Interviewer: What chemical problem does this site on RecX, a regulatory protein from Clostridia, pose for a minibinder?

Designer: It mixes lysines and arginines with aromatic and aliphatic side chains, spread over helices and loops. A binder has to cover the greasy parts while leaving charged groups with partners or access to water. All structures and binding effects here are computed, and none comes from experiment.

Interviewer: Here are the sequences, beginning with the target, which may be a single domain: MYDNIEEFDKLKTKILKYIMYKKRTEKEVIQKFSSSVDQNLLEDVIEHLKEIGYINDESYIERAVNEFMAINTLSIREMKNKLYAKGISSDIIDWYFEKNEDEIVEYELRCAKKIILKKQPQMEREEIEQFLYRKGYSLEITKEAFEEV

The 66-residue starting binder, our first baseline, is: MTLEEKKELLFDNSDSFIATAFFEAVENGDYEDWDSSEKKVAKKAFKKELKKLGITAEELGFKFPD

A model of the two together, with the target as the first chain:
């Protein structure tokens, strides 16, 4: 029991150092430490760090999406793919984008309109629609963006 | 360190999503579709991130686009 408490504090300190220089997803922390420590100990320390807010995949998504939205270049599909690659569950990702639907739609319209304005001098509407579709924009967003340009 | 290890250093240690998105967009060609203001903001963020991490564009095998 006492040794387990000491081991808990040692592992917690190591994980805190790992996330001190860069925010990490839960999966990144698991992958970093899973081969070097007892699985039950790792699970207990991770759960503690989640409870006190040092590991928080929802906060990770929020920061990432806010930064991506600052440059108006990535589609929502592209953002989701980058977040999925970090090991965040699709349930948390989908919940975040659903919860923030109004802001997401505003962003998508802004990005689609920018693409339309840039490409209209050289491309027919149907070609632009195909480009937007391949990049991840819905038919509804594309139609509205054309109405607003 | 190898070129690939230097790239992993950038992606593993960067707190800037804009900087890594810029790097990827230049490598895959998507950068050409960005407007000038987006290019300027992202380039600045990337340069700042490289200074912070102590890596050079040359070490990444990265050539700045026009």

Each mutant is compared with the baseline, the best design so far. What does S14N do in the binder's loop after helix 1?

Designer: Computed binding goes down. S14 only grazes target K22, whereas N14 makes a backbone hydrogen bond to it. Elsewhere, binder F17 trades packing on target R63 for K86, and binder E32 loses its backbone bond to target K118. Those shifts may outweigh the local gain.

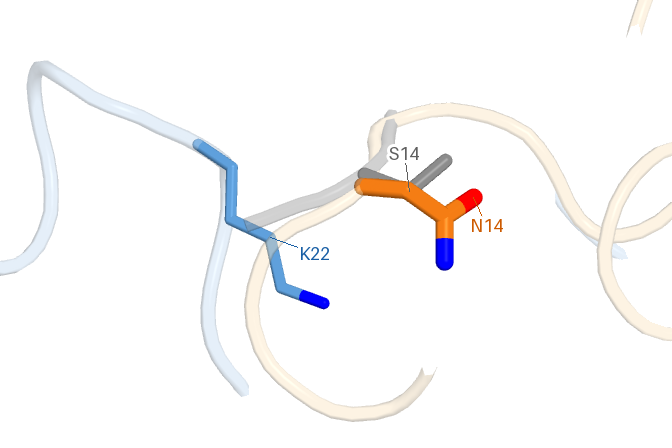
S14N beside target K22, with the old side chain in gray, the new one in orange and target residues in blue. These views use one predicted model apiece and draw its polar contacts as dashes; the text goes by what most predictions agree on, which may be fewer bonds.

Interviewer: What about D15I together with E38K?

Designer: The modelled interaction gets much weaker, and no reliable pose emerges. In the baseline, loop residue D15 lies against target K22 and makes a backbone hydrogen bond to R63. E38, on helix 3, rests on target I71, N72 and T73 and forms a salt bridge with K114. Removing acids beside basic residues, and adding a lysine there, is plausibly costly, but the two effects can't be separated.

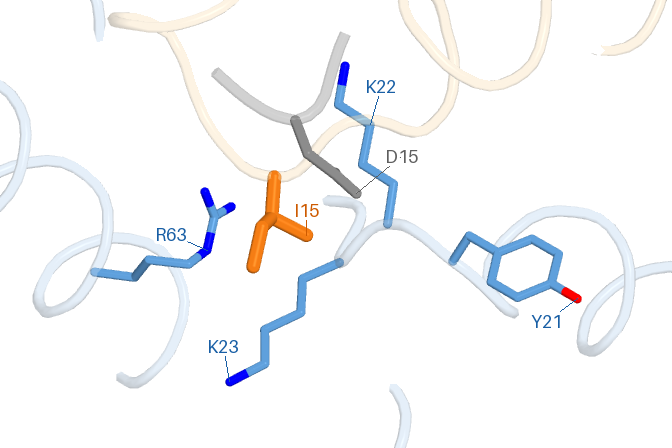
D15I with target Y21, K22, K23 and R63.

Interviewer: And D33P, in the loop before helix 3?

Designer: It ranks worse, with the binder's placement uncertain. D33 has a backbone hydrogen bond to target K118 and a salt bridge with K119. Proline has no charge and restricts the backbone, and either could matter.

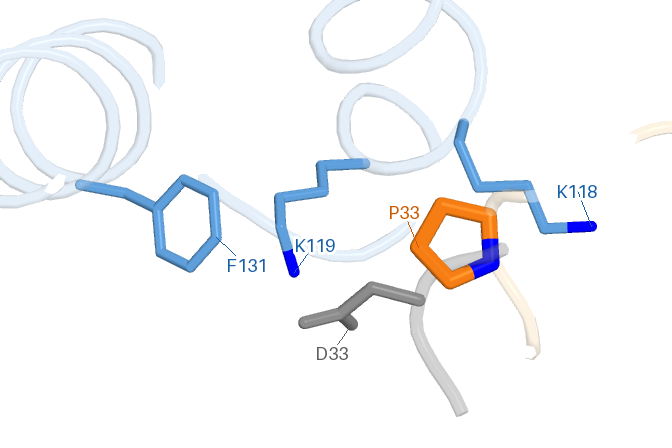
D33P with target K118, K119 and F131.

Interviewer: How does S16A fare, just before helix 2?

Designer: It is predicted to weaken binding, and it gives no trustworthy pose. S16 only brushes target E67, so its contacts don't explain this. Serines often cap the start of a helix, a role alanine couldn't fill, but that is conjecture.

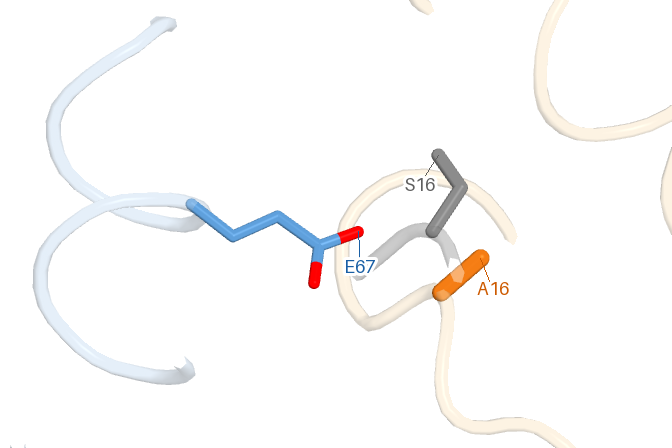
S16A near target E67.

Interviewer: Suppose D15S, I18S and W34S come in together.

Designer: Computed binding drops sharply, leaving no dependable pose. Besides D15, this replaces I18 on helix 2, which packs against target E67 and I71, and W34 in a loop, which covers target I71 and T73. Their backbone bonds, to E67 and K118 respectively, are uncertain too. Serine is probably too small and polar to shield that surface, though no single substitution can be blamed.

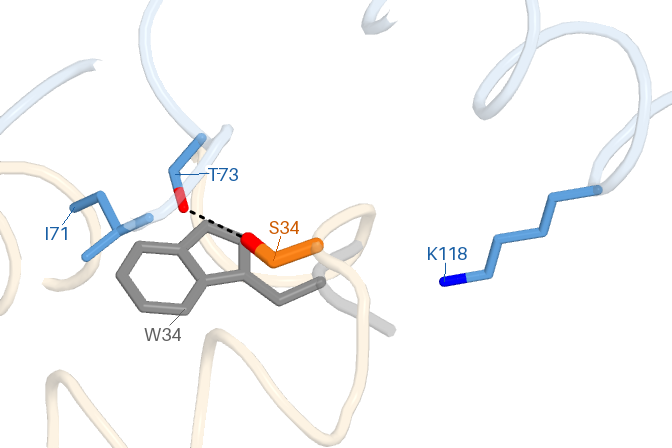
W34S with target I71, T73 and K118.

Interviewer: What happens with F17D, on helix 2?

Designer: This mutant ranks far worse and can't be placed with confidence. F17 nestles among target Y60, R63, A64, E67 and F68, with a backbone hydrogen bond to E67. Aspartate would put a small charged group into a largely nonpolar pocket, next to another acid.

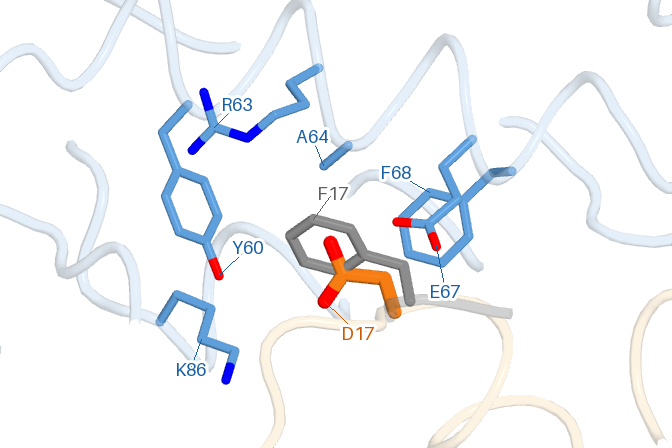
F17D with target Y60, R63, A64, E67, F68 and K86.

Interviewer: And F17I at the same position?

Designer: Again the modelled interaction gets much weaker, without a reliable pose. Hydrophobicity alone seems insufficient. Isoleucine branches close to the backbone and may be unable to lie among target Y60, A64 and F68 as a flat ring does.

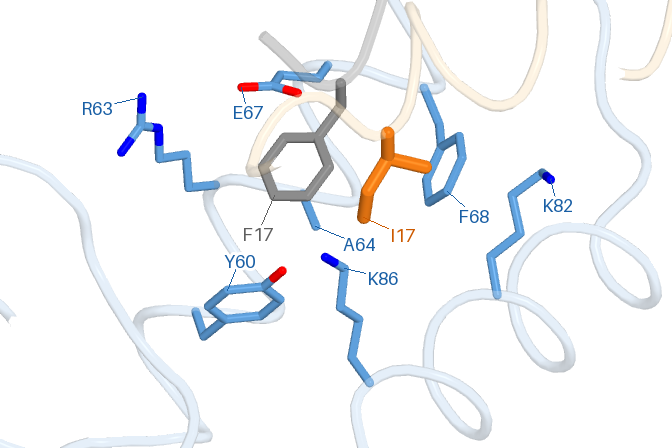
F17I with target Y60, R63, A64, E67, F68, K82 and K86.

Interviewer: How about D12Q, F17L and W34T combined?

Designer: They are predicted to weaken binding greatly, and the pose is unresolved. D12, on helix 1, has a backbone hydrogen bond to target R24 in the baseline. Its charge goes, along with the rings at binder positions 17 and 34. That fits a need for aromatic packing without establishing each substitution's share.

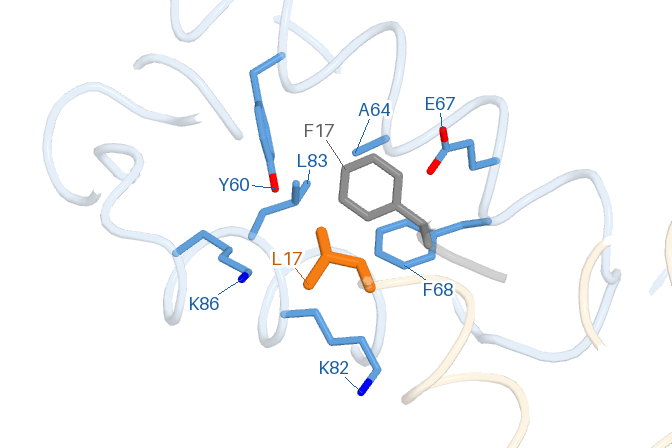
F17L with target Y60, A64, E67, F68, K82, L83 and K86.

Interviewer: What does A21L do on helix 2?

Designer: Computed binding goes up, and this becomes the baseline. Alanine hardly reaches target F68, while leucine packs against F68, I71 and L74, apparently filling spare hydrophobic space. Binder F11 also gains a backbone hydrogen bond to target K22, and binder D15 bonds to the backbone of target K23.

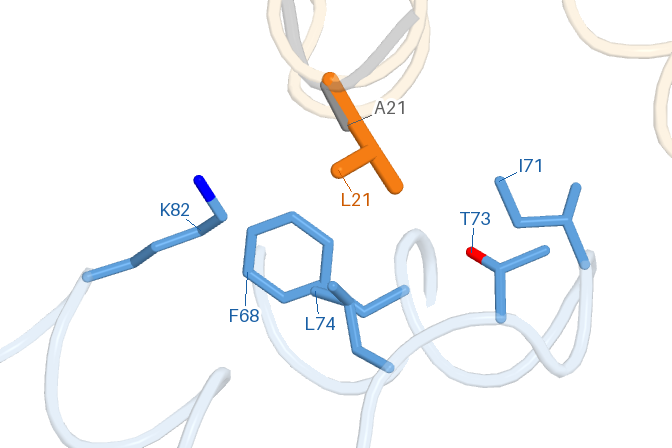
A21L with target F68, I71, T73, L74 and K82.

Interviewer: On that baseline, what comes of L9F, S14A and K52R?

Designer: The mutant ranks better, so all three are carried forward. Positions 9, on helix 1, and 52, on helix 3, had no stable target contact. Now F9 grazes target Y21 and R52 hydrogen-bonds to its backbone, while A14 makes a backbone bond to target K22. Binder N13 also bonds to target R24, and binder L53 packs on Y21. Meanwhile binder F11 loses its bond to K22, and E38 its packing on target T73.

Interviewer: Can the credit be divided?

Designer: No. Arginine's reach and hydrogen-bond donors suit an exposed backbone carbonyl, but it isn't tested alone. N14 also bonded to K22 and ranked worse, so that bond guarantees nothing.

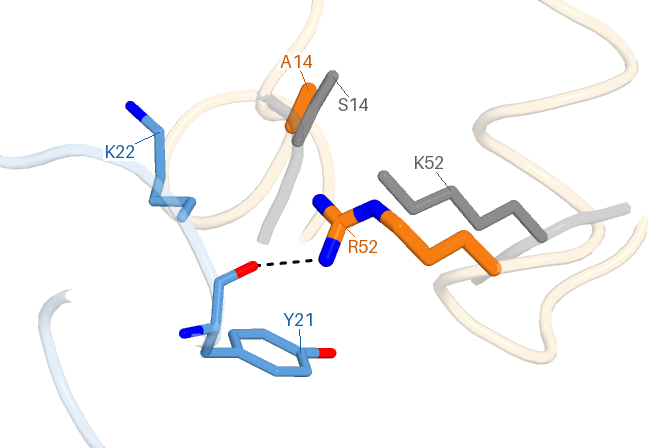
S14A and K52R with target Y21 and K22.

Interviewer: What about D12E?

Designer: Computed binding is about unchanged, and D12 stays. Glutamate keeps the backbone bond to target R24 and adds a salt bridge with it. Water competes for exposed charges, which may be why the pair brings no clear benefit.

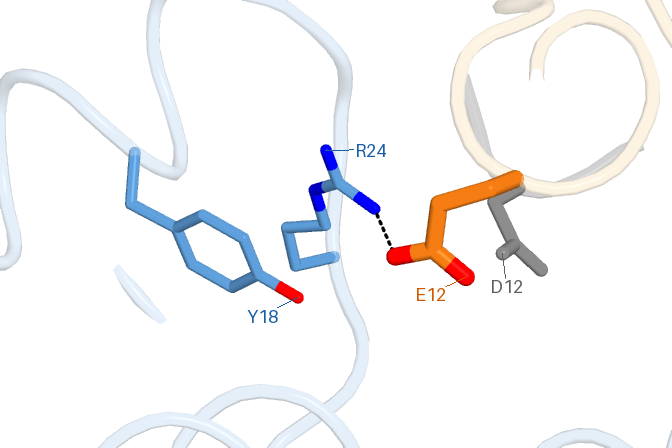
D12E with target Y18 and R24.

Interviewer: And L3R, near the start of helix 1?

Designer: It ranks about the same and isn't kept. Neither leucine nor arginine has a lasting contact with the target, consistent with a position outside the interface.

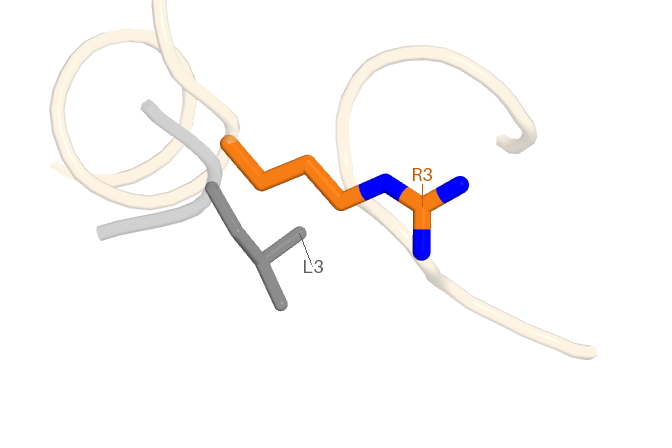
L3R, with no target residue close enough to be drawn.

Interviewer: How does D15Y turn out?

Designer: The modelled interaction gets weaker. In this baseline, D15 forms a salt bridge with target R63 and hydrogen-bonds to the backbone of target K23. Tyrosine loses both, although it packs on target K22 and R63 and keeps the backbone bond to R63. Extra packing apparently can't replace a compact carboxylate in this basic spot.

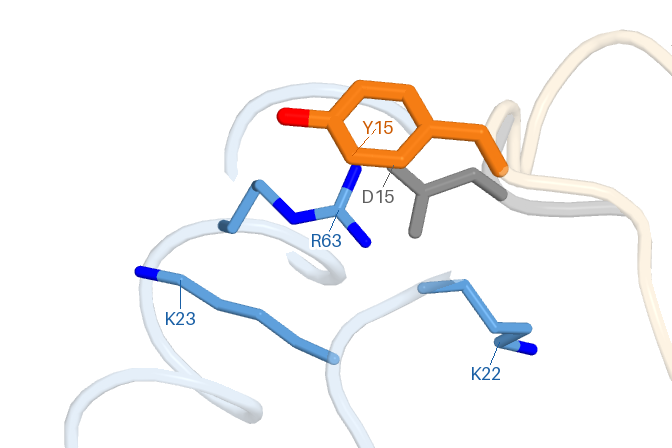
D15Y with target K22, K23 and R63.

Interviewer: What is the result of K6A, on helix 1?

Designer: It is predicted to strengthen binding and becomes the baseline. Neither side chain makes steady contact with the target, so any effect is probably indirect. Binder F11 now packs on target A85 and K86, with a backbone bond to K86, while binder N13 loses target R24 and binder L53 leaves target Y21. Alanine may stabilize the helix or let it settle differently, and it removes a positive charge from a binder approaching a basic surface.

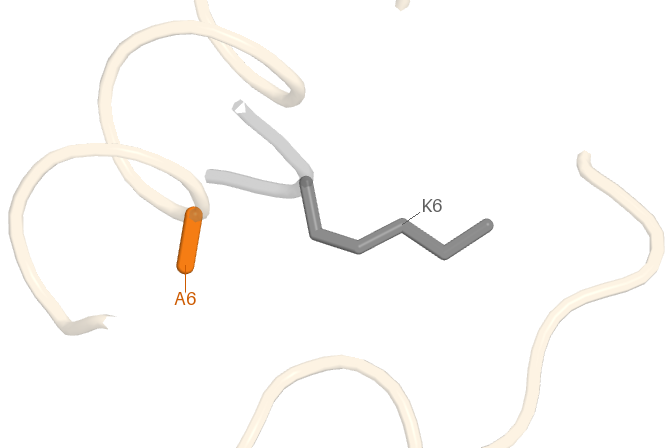
K6A, with the old binder laid onto the new pose and no target residue close enough to be drawn.

Interviewer: And E24M, on helix 2?

Designer: Computed binding goes down. E24 forms a salt bridge with target K82, and methionine finds no stable partner. Binder E38 and V41 also lose packing on target T73 and I71, respectively. New hydrogen bonds from binder N13 to target Y21 and from E38 to the backbone of target N72 don't seem to compensate.

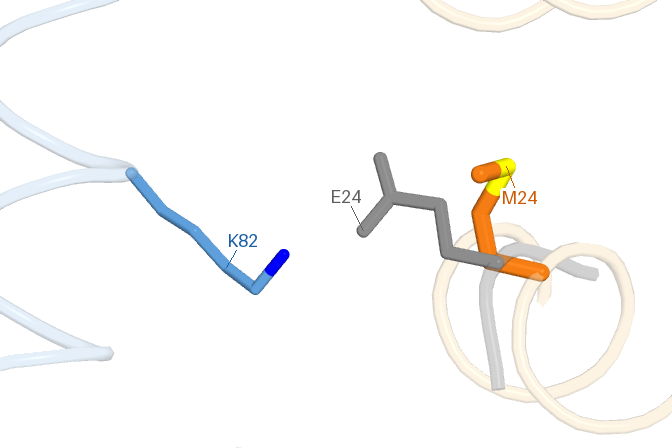
E24M near target K82.

Interviewer: What about A14G, D15G and L21F together?

Designer: That mutant ranks far worse. G14 keeps the backbone bond to target K22, but G15 merely skims K22 and E67, giving up aspartate's bonds to K23 and R63. F21 adds target T73 to leucine's contacts with I71 and L74, while binder E38 and V41 again lose packing on T73 and I71. The missing carboxylate and a floppier loop are plausible causes, so phenylalanine can't be judged on its own.

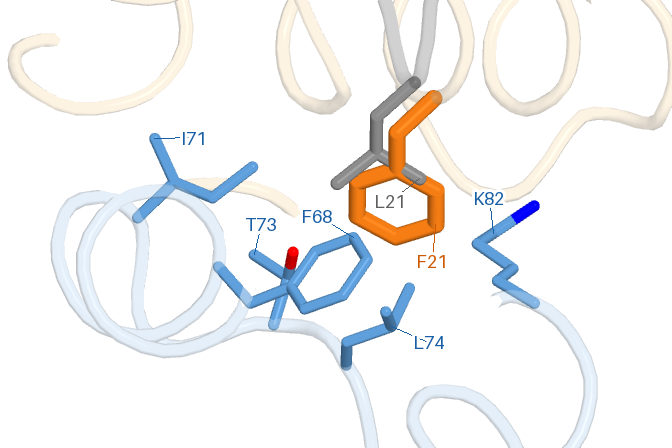
L21F with target F68, I71, T73, L74 and K82.

Interviewer: How does F17H fare with V41L?

Designer: The modelled interaction gets stronger, and both are kept. H17 no longer packs on target R63, but retains Y60, A64, E67, F68 and the backbone bond to E67. Unlike aspartate, isoleucine or leucine, it preserves a flat aromatic ring. On helix 3, V41 packed on target I71, whereas L41 only grazes A70 and I71. Binder E38 gives up packing on target T73 and gains hydrogen bonds to N72, including its backbone. Those bonds may help, but neither substitution can claim the gain alone.

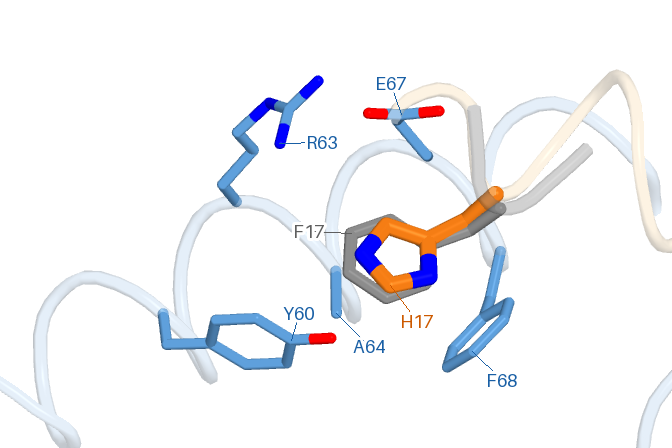
F17H with target Y60, R63, A64, E67 and F68.

Interviewer: Which design is best overall?

Designer: That last mutant, carrying K6A, L9F, S14A, F17H, A21L, V41L and K52R. It ranks far better than the start, and its interface is predicted with confidence.

Its sequence is: MTLEEAKEFLFDNADSHIATLFFEAVENGDYEDWDSSEKKLAKKAFKKELKRLGITAEELGFKFPD

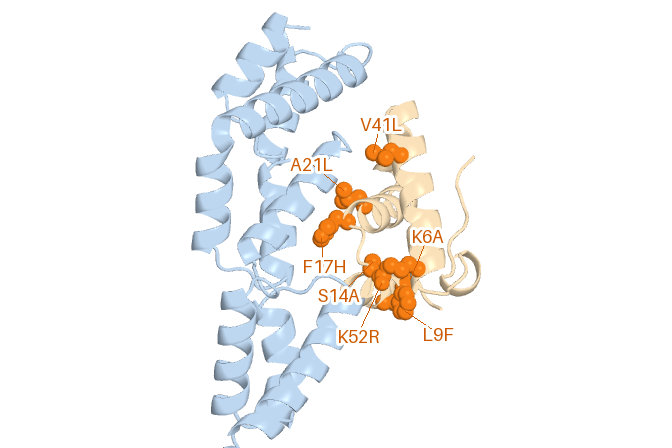
The whole final complex, with the target in pale blue, the binder in pale orange and side chains that differ from the start as orange spheres.

Interviewer: So what does this target want from a binder?

Designer: The predictions favor a packed core flanked by acids. Binder position 17 appears to need a flat ring against target Y60, A64 and F68, and leucine at 21 fills the space by target F68 and L74. Binder I18 and W34 cover target I71, although they are only changed in combinations. Around that core, the models favor binder D15 facing target K23 and R63, E24 facing K82, D33 near K118, and E38 beside N72 and K114. At the edges, binder F11 rests on target A85 and K86, and R52 reaches the backbone of target Y21.

Interviewer: And what should be avoided?

Designer: The predictions argue against aspartate or aliphatic side chains at binder position 17, stripping away those acids, and shrinking several packing residues at once. Proline at 33, asparagine at 14 and alanine at 16 also rank worse. An added hydrogen bond or salt bridge doesn't ensure better computed binding, so each needs weighing against what shifts elsewhere in the interface.